Side-chain changes in an antibody Fv designed against a UPF0250 protein

The target is UPF0250 protein HMPREF9465_00657 from Betaproteobacteria.

Target sequence: MNDNSKPQPDDLTPVMVFPMLNFPIKIMGLNQPEFPVAISELASGHFADFDKGTMTTALSKTGKYLALSIMVNAQSQEQLDNFYRALTAHPMVKVAL

Starting Fv, numbered sequentially along each chain: VH: QVQLVQSGAEVKKPGASVKVSCKASGYTSTSHAIHWVRQAPGQGLEWIGEFLPTIGTANYNEKFKSKATMTVDTSTNTAYMELSSLRSEDTAVYYCASVELQSDGYFIYYWGQGTLVTVSS VL: DIQMTQSPSSLSASVGDRVTITCSASSSDGMFYWYQQKPGKAPKLLIYDDDILMSGVPSRFSGSGSGTDYTFTISSLQPEDIATYYCQQFDVGDNTFGQGTKVEIK

A model of the two together, with the target as the first chain:
């Protein structure tokens, strides 16, 4: 397995060496039962080996928002960019980091 | 605790470019974004855009997408915003800010001290 | 693009007065925030997720509202509350501040 590139201390942007394993992505949207399903399906379409079991959820204090965390194995910058572009265009997504 | 330290004040002529720096330190997480916000004298806050350091991409306010370019230099651990084709209305304090993302909110929490850019003949 | 209309643009009130500031967004039900900014300083977040106070923010500050219409209240104005206040609404790729409300003491 290729090792992930290790971020330098205090770096804003890590050195991107692909493939990147277990790359964390955080997504927040309205608390709807369709939201985790839609994001899981979107991730599966972009990352062939996406493991739905990596998804964790947390409810906002008022219950209005749902925060999702997923792990992906990214093969290229283009693959990540395409996924983030799809996230930012998704009507249920309020934040993607 | 996150700290954002920005470069010093700049004075530029119309038509020039300026590059404002923002050095962040004290991160305990790699999941964050750097926002850029400006404030013209006596005016309100105006969002320029966000940069996602973990993937190296940016989202721009449509008003600024032909004016601003956000980048990061990983060798110096510094975020940059370059403003091109400066006009007098670009005179403002430019802030960098980083977000806190929690299940109960996404908000800009840590702010740099601001960088005054003055554009005058 | 979201348009934020913040009202009033300025106000002058006495210590102990109730102060009310309103914001209306033009089109979307995004995440909503209130900031305090003192002269020469960066903004400070007071209220997030419509009505939740940041830790350490005095209870005289409150937020309310839903959809596109939001209200910020200082129940009993104090001298240290002299500042400009901003609302903010965020949706991914679209982040907008209100134009601000300058609060002064009579």
């Amino acid at each position: 397995m290729n090792d992930n590139s290790k971020p330098q201390p205090d770096d804003l942007t890590p050195v991107m060496v692909f493939p990147m394993l277990n790359f964390p992505i955080k997504i927040m949207g309205l608390n709807q039962p369709e939201f985790p399903v839609a994001i899981s399906e979107l991730a599966s379409g972009h990352f062939a080996d996406f493991d739905k079991g990596t998804m964790t959820t947390a409810l906002s204090k008022t219950g209005k928002y749902l925060a999702l965390s997923i792990m992906v194995n990214a093969q290229s910058q283009e693959q990540l960019d395409n996924f983030y572009r799809a996230l930012t265009a998704h009507p249920m997504v309020k934040v993607a980091l | 605790q996150v700290q954002l330290v920005q470069s010093g004040a700049e004075v530029k002529k119309p038509g020039a470019s300026v590059k404002v720096s923002c050095k962040a330190s004290g991160y305990t997480s790699t999941s964050h974004a750097i926002h850029w916000v400006r404030q013209a004298p006596g005016q309100g806050l105006e969002w320029i855009g966000e940069f996602l350091p973990t993937i190296g991409t940016a989202n721009y306010n449509e008003k600024f997408k032909s004016k601003a370019t956000m980048t990061v230099d990983t060798s110096t651990n510094t975020a940059y915003m370059e403003l091109s084709s400066l006009r007098s209305e670009d005179t403002a304090v430019y802030y960098c800010a980083s977000v806190e993302l929690q299940s109960d909110g996404y908000f800009i929490y840590y702010w740099g001290q601001g960088t005054l850019v003055t554009v005058s003949s | 693009d979201i348009q934020m209309t913040q009202s009033p643009s300025s106000l002058s009130a006495s210590v102990g007065d109730r102060v009310t500031i309103t914001c209306s967004a033009s089109s979307s039900d995004g995440m909503f925030y209130w900031y305090q900014q003192k002269p020469g300083k960066a903004p400070k977040l007071l209220i997030y997720d419509d009505d939740i106070l940041m830790s350490g923010v005095p209870s005289r500050f409150s937020g309310s509202g839903s959809g596109t219409d939001y209200t910020f209240t200082i129940s009993s104005l104090q001298p240290e509350d002299i500042a400009t206040y901003y609302c903010q609404q965020f949706d991914v790729g679209d982040n907008t501040f209100g134009q601000g409300t300058k609060v002064e003491i009579k």

The structures are modeled rather than measured, so every effect on binding is a prediction.

The first variant is H:T57R + H:G105A, where H: and L: mark the binder's heavy and light chains and target residues go unprefixed. H:T57 in CDR-H2 grazes D81, and H:G105 in CDR-H3 grazes M28. The pair is predicted to improve binding greatly and becomes the best design so far. The pose shifts: H:A105 and H:Q102 make backbone hydrogen bonds with K26, L:Y48 bonds to K61 and L:Y70 to K64, while some packing against F23 and L97 disappears. H:R57 lies near the like-charged R85, so the gain may come from the overall repositioning. Neither change can be credited alone.

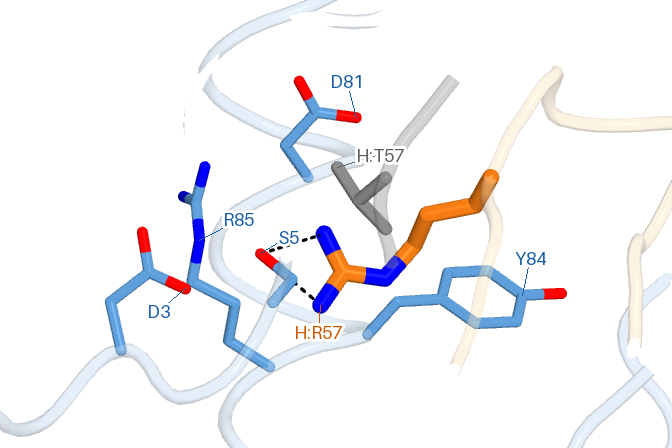
H:T57R with target D3, S5, D81, Y84 and R85, showing the old side chain in gray, the new in orange and the target's residues in blue. Each close-up shows one of several predicted models, with close polar atoms joined by dashes; the description keeps to bonds found in a majority of the models.

Next comes H:A33D + L:M31S. H:A33 in CDR-H1 lightly contacts L97, and L:M31 in CDR-L1 rests against Y65 and K94. This variant scores far below the best design so far. The model cannot place it reliably, so its contacts are unknown. A charge beside a leucine and a shortened hydrophobic side chain are both plausible costs.

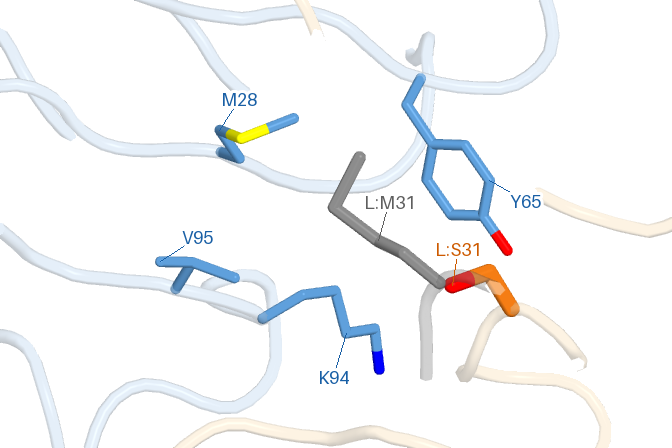
L:M31S with target M28, Y65, K94 and V95.

In L:D29Y + L:I52D, the CDR-L1 aspartate starts against K94 and the CDR-L2 isoleucine against K61 and T62. The changes are predicted to diminish binding sharply. L:Y29 makes a backbone hydrogen bond with K94, but L:D52 keeps only K61, and the bonds from H:A105, L:Y48 and L:Y70 vanish. Removing a negative charge beside K94 may hurt, as may losing the isoleucine's nonpolar surface.

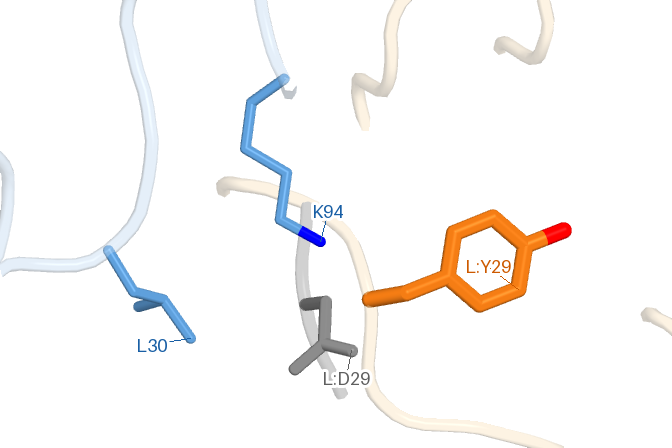
L:D29Y with target L30 and K94.

H:I55V + H:A58R alters CDR-H2, where H:I55 sits against F23, L80 and Y84 and H:A58 has no consistent partner. Predicted binding is essentially unchanged, and the variant is not kept. Valine holds the same hydrophobic patch and adds a backbone hydrogen bond with Q77. H:R58 forms a salt bridge with D11 and a hydrogen bond with T13, while L:Y70 loses K64. New polar contacts need not bring a net gain, perhaps because they displace water that already satisfies those groups.

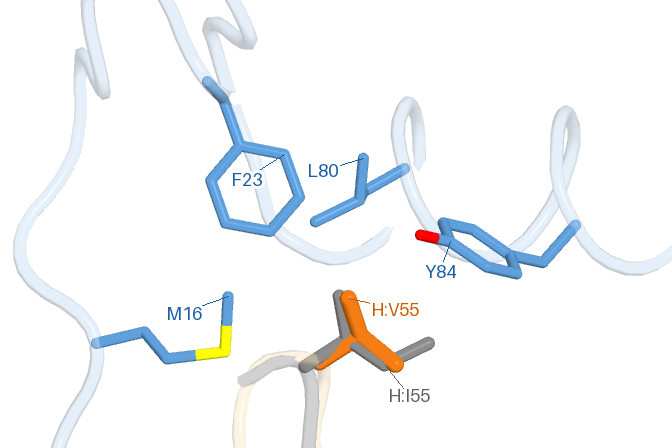
H:I55V with target M16, F23, L80 and Y84.

L:M31F + L:V92S replaces the methionine beside Y65 and K94 and a CDR-L3 valine that contacts T88, V93 and K94, sharing a backbone hydrogen bond with the last. It scores below the best design so far. The phenylalanine additionally reaches M28 and V95. Serine keeps the backbone bond and the T88 contact but trades packing on V93 and K94 for a hydrogen bond to the V93 backbone, and H:A105 and L:Y48 lose their bonds. A small polar side chain may cover this strand edge poorly.

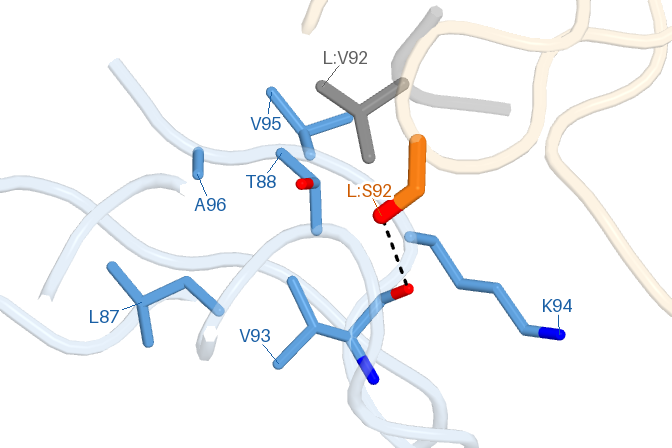
L:V92S with target L87, T88, V93, K94, V95 and A96.

With H:A33W + L:D29I, the alanine grazing L97 and the aspartate against K94 both become hydrophobic. The result is predicted to impair binding severely. H:W33 does pack against L97, but L:I29 hardly reaches K94, and H:Q102 and H:A105 both lose their bonds to K26. The bulky indole may displace CDR-H3, and the acid near K94 is again missing.

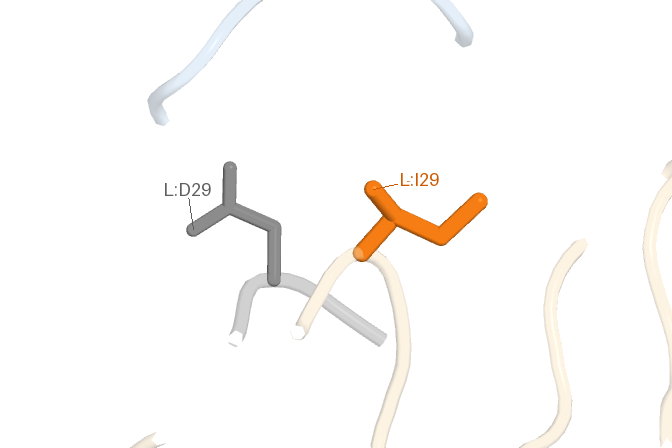
L:D29I, with the old binder laid onto the new pose and no target residue close enough to draw.

H:L52V + L:I52L makes conservative changes to a CDR-H2 leucine that brushes A96 and L97 and to the isoleucine on K61 and T62. Binding is predicted to diminish. The shorter H:V52 has no stable target contact, whereas L:L52 keeps both partners. H:A105 and L:Y48 lose their hydrogen bonds, suggesting that small differences in shape can unsettle other parts of the interface.

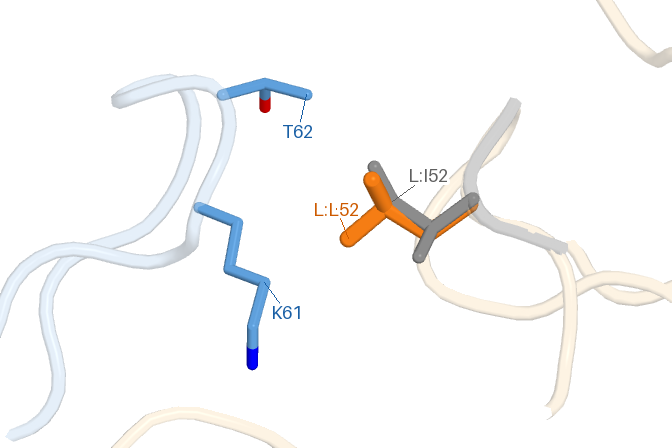
L:I52L with target K61 and T62.

H:G56L + L:G93A gives side chains to two glycines. H:G56 in CDR-H2 only skims P9 and P14, and L:G93 in CDR-L3 has no regular partner. The pair is predicted to boost binding and is carried forward as the best design so far. H:L56 lies against P14, V15 and M16, a nonpolar loop segment that suits leucine, while L:A93 just reaches T88. H:R57 leaves R85 and contacts Q77, and L:V92 gains V95. Added hydrophobic burial is a likely reason, though the changes are not tested separately. The bond from H:A105 to K26 is lost here too, so it appears dispensable.

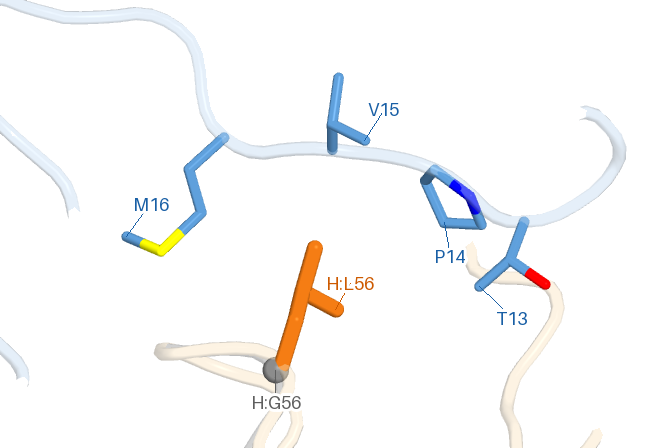
H:G56L with target T13, P14, V15 and M16.

L:D91I + L:V92I changes adjacent CDR-L3 residues. L:D91 forms a salt bridge with K94, and L:V92 now covers T88, V93, K94 and V95. The variant scores far below the best design so far. L:I91 touches K94 but cannot pair with its charge. The pose shifts, and L:I92 keeps T88 and the backbone bond but otherwise contacts only A96. H:F107 gains M28 and V95, while heavy-chain contacts with Q77 and K6 go. The missing salt bridge is a likely cause.

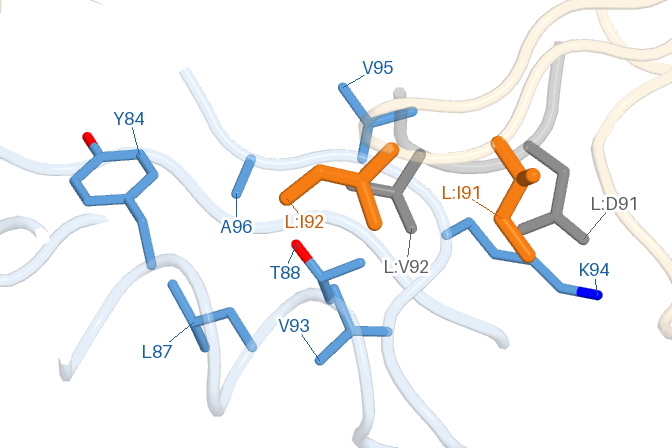
L:V92I and L:D91I with target Y84, L87, T88, V93, K94, V95 and A96.

L:M31F + L:D51T involves the methionine on Y65 and K94 and a CDR-L2 aspartate at the fringe of T62. It scores about level with the best design so far and is not adopted. L:F31 again adds M28 and V95, and L:T51 remains peripheral. The heavy chain gains contacts with Y84, S5 and D3 but loses K6, and L:V92 loses V95. These exchanges may roughly cancel, and phenylalanine appears tolerable in this setting.

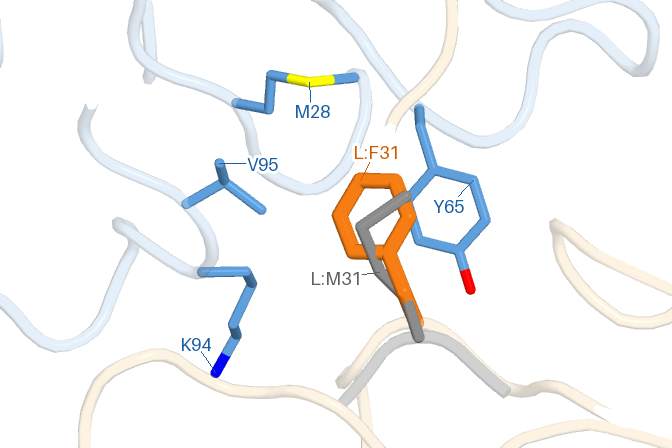
L:M31F with target M28, Y65, K94 and V95.

L:M31F + L:D91I pairs the same methionine change with replacement of the aspartate that bridges to K94. This is predicted to impair binding greatly. L:F31 makes its usual contacts, while L:I91 only skims V93 and K94. Since the previous variant tolerates the phenylalanine, the lost charge pair is the stronger suspect.

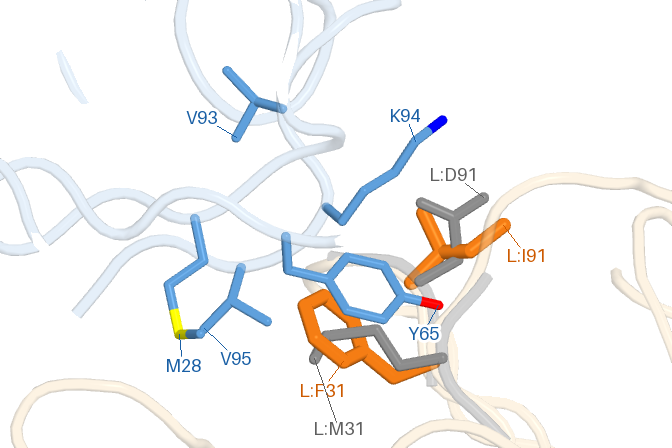
L:M31F and L:D91I with target M28, Y65, V93, K94 and V95.

L:I52V + L:V92I shortens the residue on K61 and T62 and lengthens the one on T88 and V93 through V95. Predicted binding holds about steady, so the best design so far stays. L:V52 loses T62, L:I92 keeps all of valine's contacts and adds A96, and the heavy chain lets go of K6. Isoleucine thus seems acceptable at L:92, which further implicates L:D91I in the earlier L:D91I + L:V92I result.

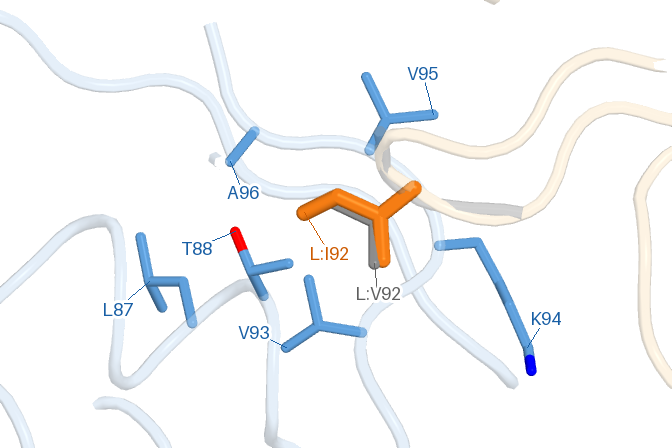
L:V92I with target L87, T88, V93, K94, V95 and A96.

H:H32Y + H:F107L changes residues in CDR-H1 and CDR-H3, neither of which holds a lasting target contact. The variant is predicted to diminish binding. H:Y32 grazes L97, H:L107 meets V95, and H:S31 and H:L52 gain contacts. However, the pose shifts, H:R57 loses both Q77 and its salt bridge with D81, and H:Y60 leaves K6. The original residues may help position the loops without gripping the target themselves.

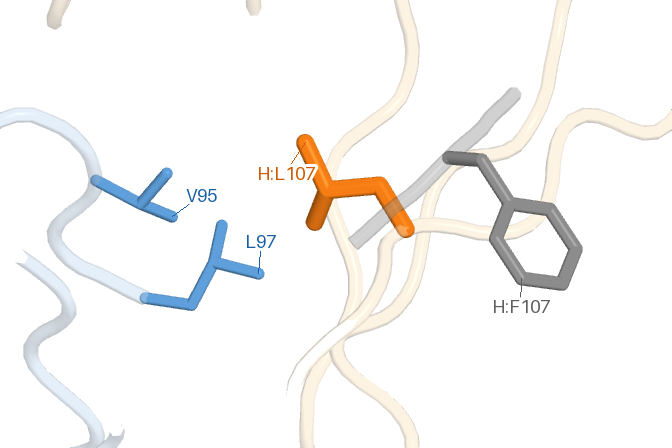
H:F107L with target V95 and L97.

In H:T54Q + L:M31F, the CDR-H2 threonine lightly touches M16 and F23, and the methionine rests on Y65 and K94. The pair scores far below the best design so far. H:Q54 makes only glancing contacts with M16, F23 and L97, and L:F31 adds M28 and V95 as before. H:R57 leaves Q77 and returns toward R85, and L:V92 loses V95. A longer polar side chain may fit badly among these hydrophobic residues and disturb CDR-H2.

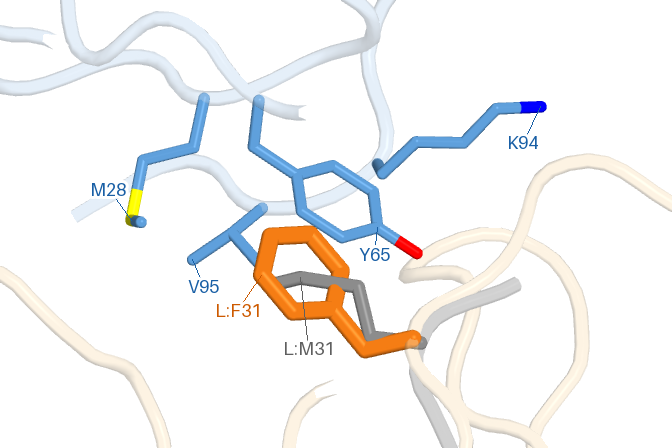
L:M31F with target M28, Y65, K94 and V95.

L:M31F + L:I52V alters the methionine on Y65 and K94 together with the isoleucine on K61 and T62. Together they are predicted to impair binding. L:F31 broadens its contacts and L:G30 makes a backbone hydrogen bond with Y65, but L:V52 loses T62, H:R57 loses Q77 and L:V92 loses V95. Each change has appeared in a neutral variant, so their effects seem to depend on context, and the contacts do not fully explain the drop.

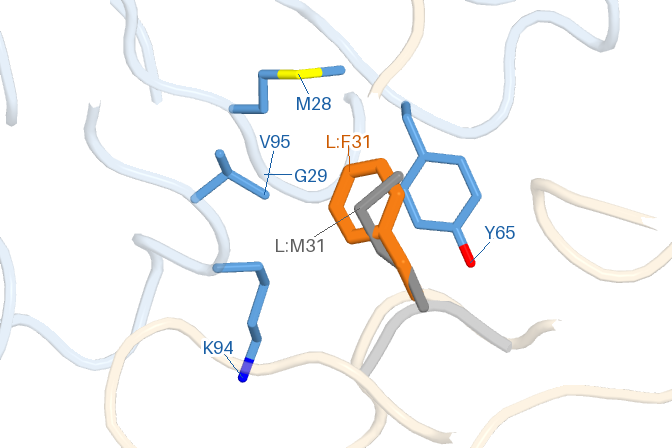
L:M31F with target M28, G29, Y65, K94 and V95.

L:F90T + L:D91Y replaces the CDR-L3 phenylalanine lying on V95 and the aspartate paired with K94. Binding is predicted to diminish steeply. L:T90 only brushes K94 and V95, L:Y91 contacts K94 without a salt bridge, and the heavy chain loses K6. Reduced hydrophobic cover and the missing charge probably both contribute.

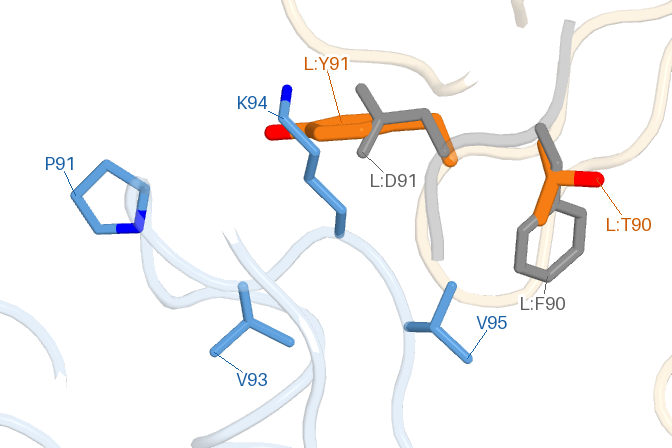
L:D91Y and L:F90T with target P91, V93, K94 and V95.

The best design overall carries H:G56L + H:T57R + H:G105A + L:G93A. It scores far above the starting design, and its interface is modeled with confidence.

Final sequence: VH: QVQLVQSGAEVKKPGASVKVSCKASGYTSTSHAIHWVRQAPGQGLEWIGEFLPTILRANYNEKFKSKATMTVDTSTNTAYMELSSLRSEDTAVYYCASVELQSDAYFIYYWGQGTLVTVSS VL: DIQMTQSPSSLSASVGDRVTITCSASSSDGMFYWYQQKPGKAPKLLIYDDDILMSGVPSRFSGSGSGTDYTFTISSLQPEDIATYYCQQFDVADNTFGQGTKVEIK

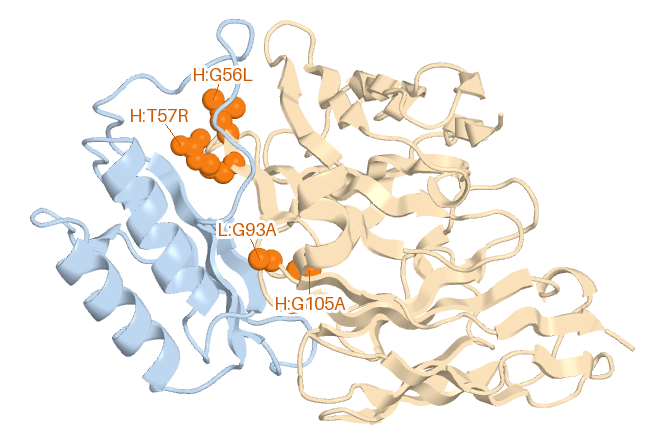
The whole final complex, with the target in pale blue, the binder in pale orange and the side chains that differ from the start as orange spheres.

The predictions favor a binder that covers this target's hydrophobic patches and complements its charges. On the strand from K94 to L97, they favor aspartate at L:91 for K94, valine or isoleucine at L:92 with its backbone bond to K94, and aromatics at L:90 and H:106 over V95 and L97. In CDR-H2, they favor a branched aliphatic residue at H:55 for F23 and Y84, leucine at H:56 for P14 through M16, and arginine at H:57 placed toward Q77 and D81. L:M31 against Y65, L:D50 paired with K64, L:I52 on K61 and T62, and a backbone bond from H:S103 to K26 round out the main contacts.

The clearest thing to avoid is removing L:D91, since every variant that does so is predicted to impair binding greatly. With less certainty, because the changes come in pairs, the predictions also disfavor losing the acid at L:29, charge or bulk at H:33, glutamine at H:54, and small polar residues at L:31, L:90 or L:92. Phenylalanine at L:31 touches more of the target yet never appears in a variant that scores above the best design so far, so extra contact alone is a poor guide.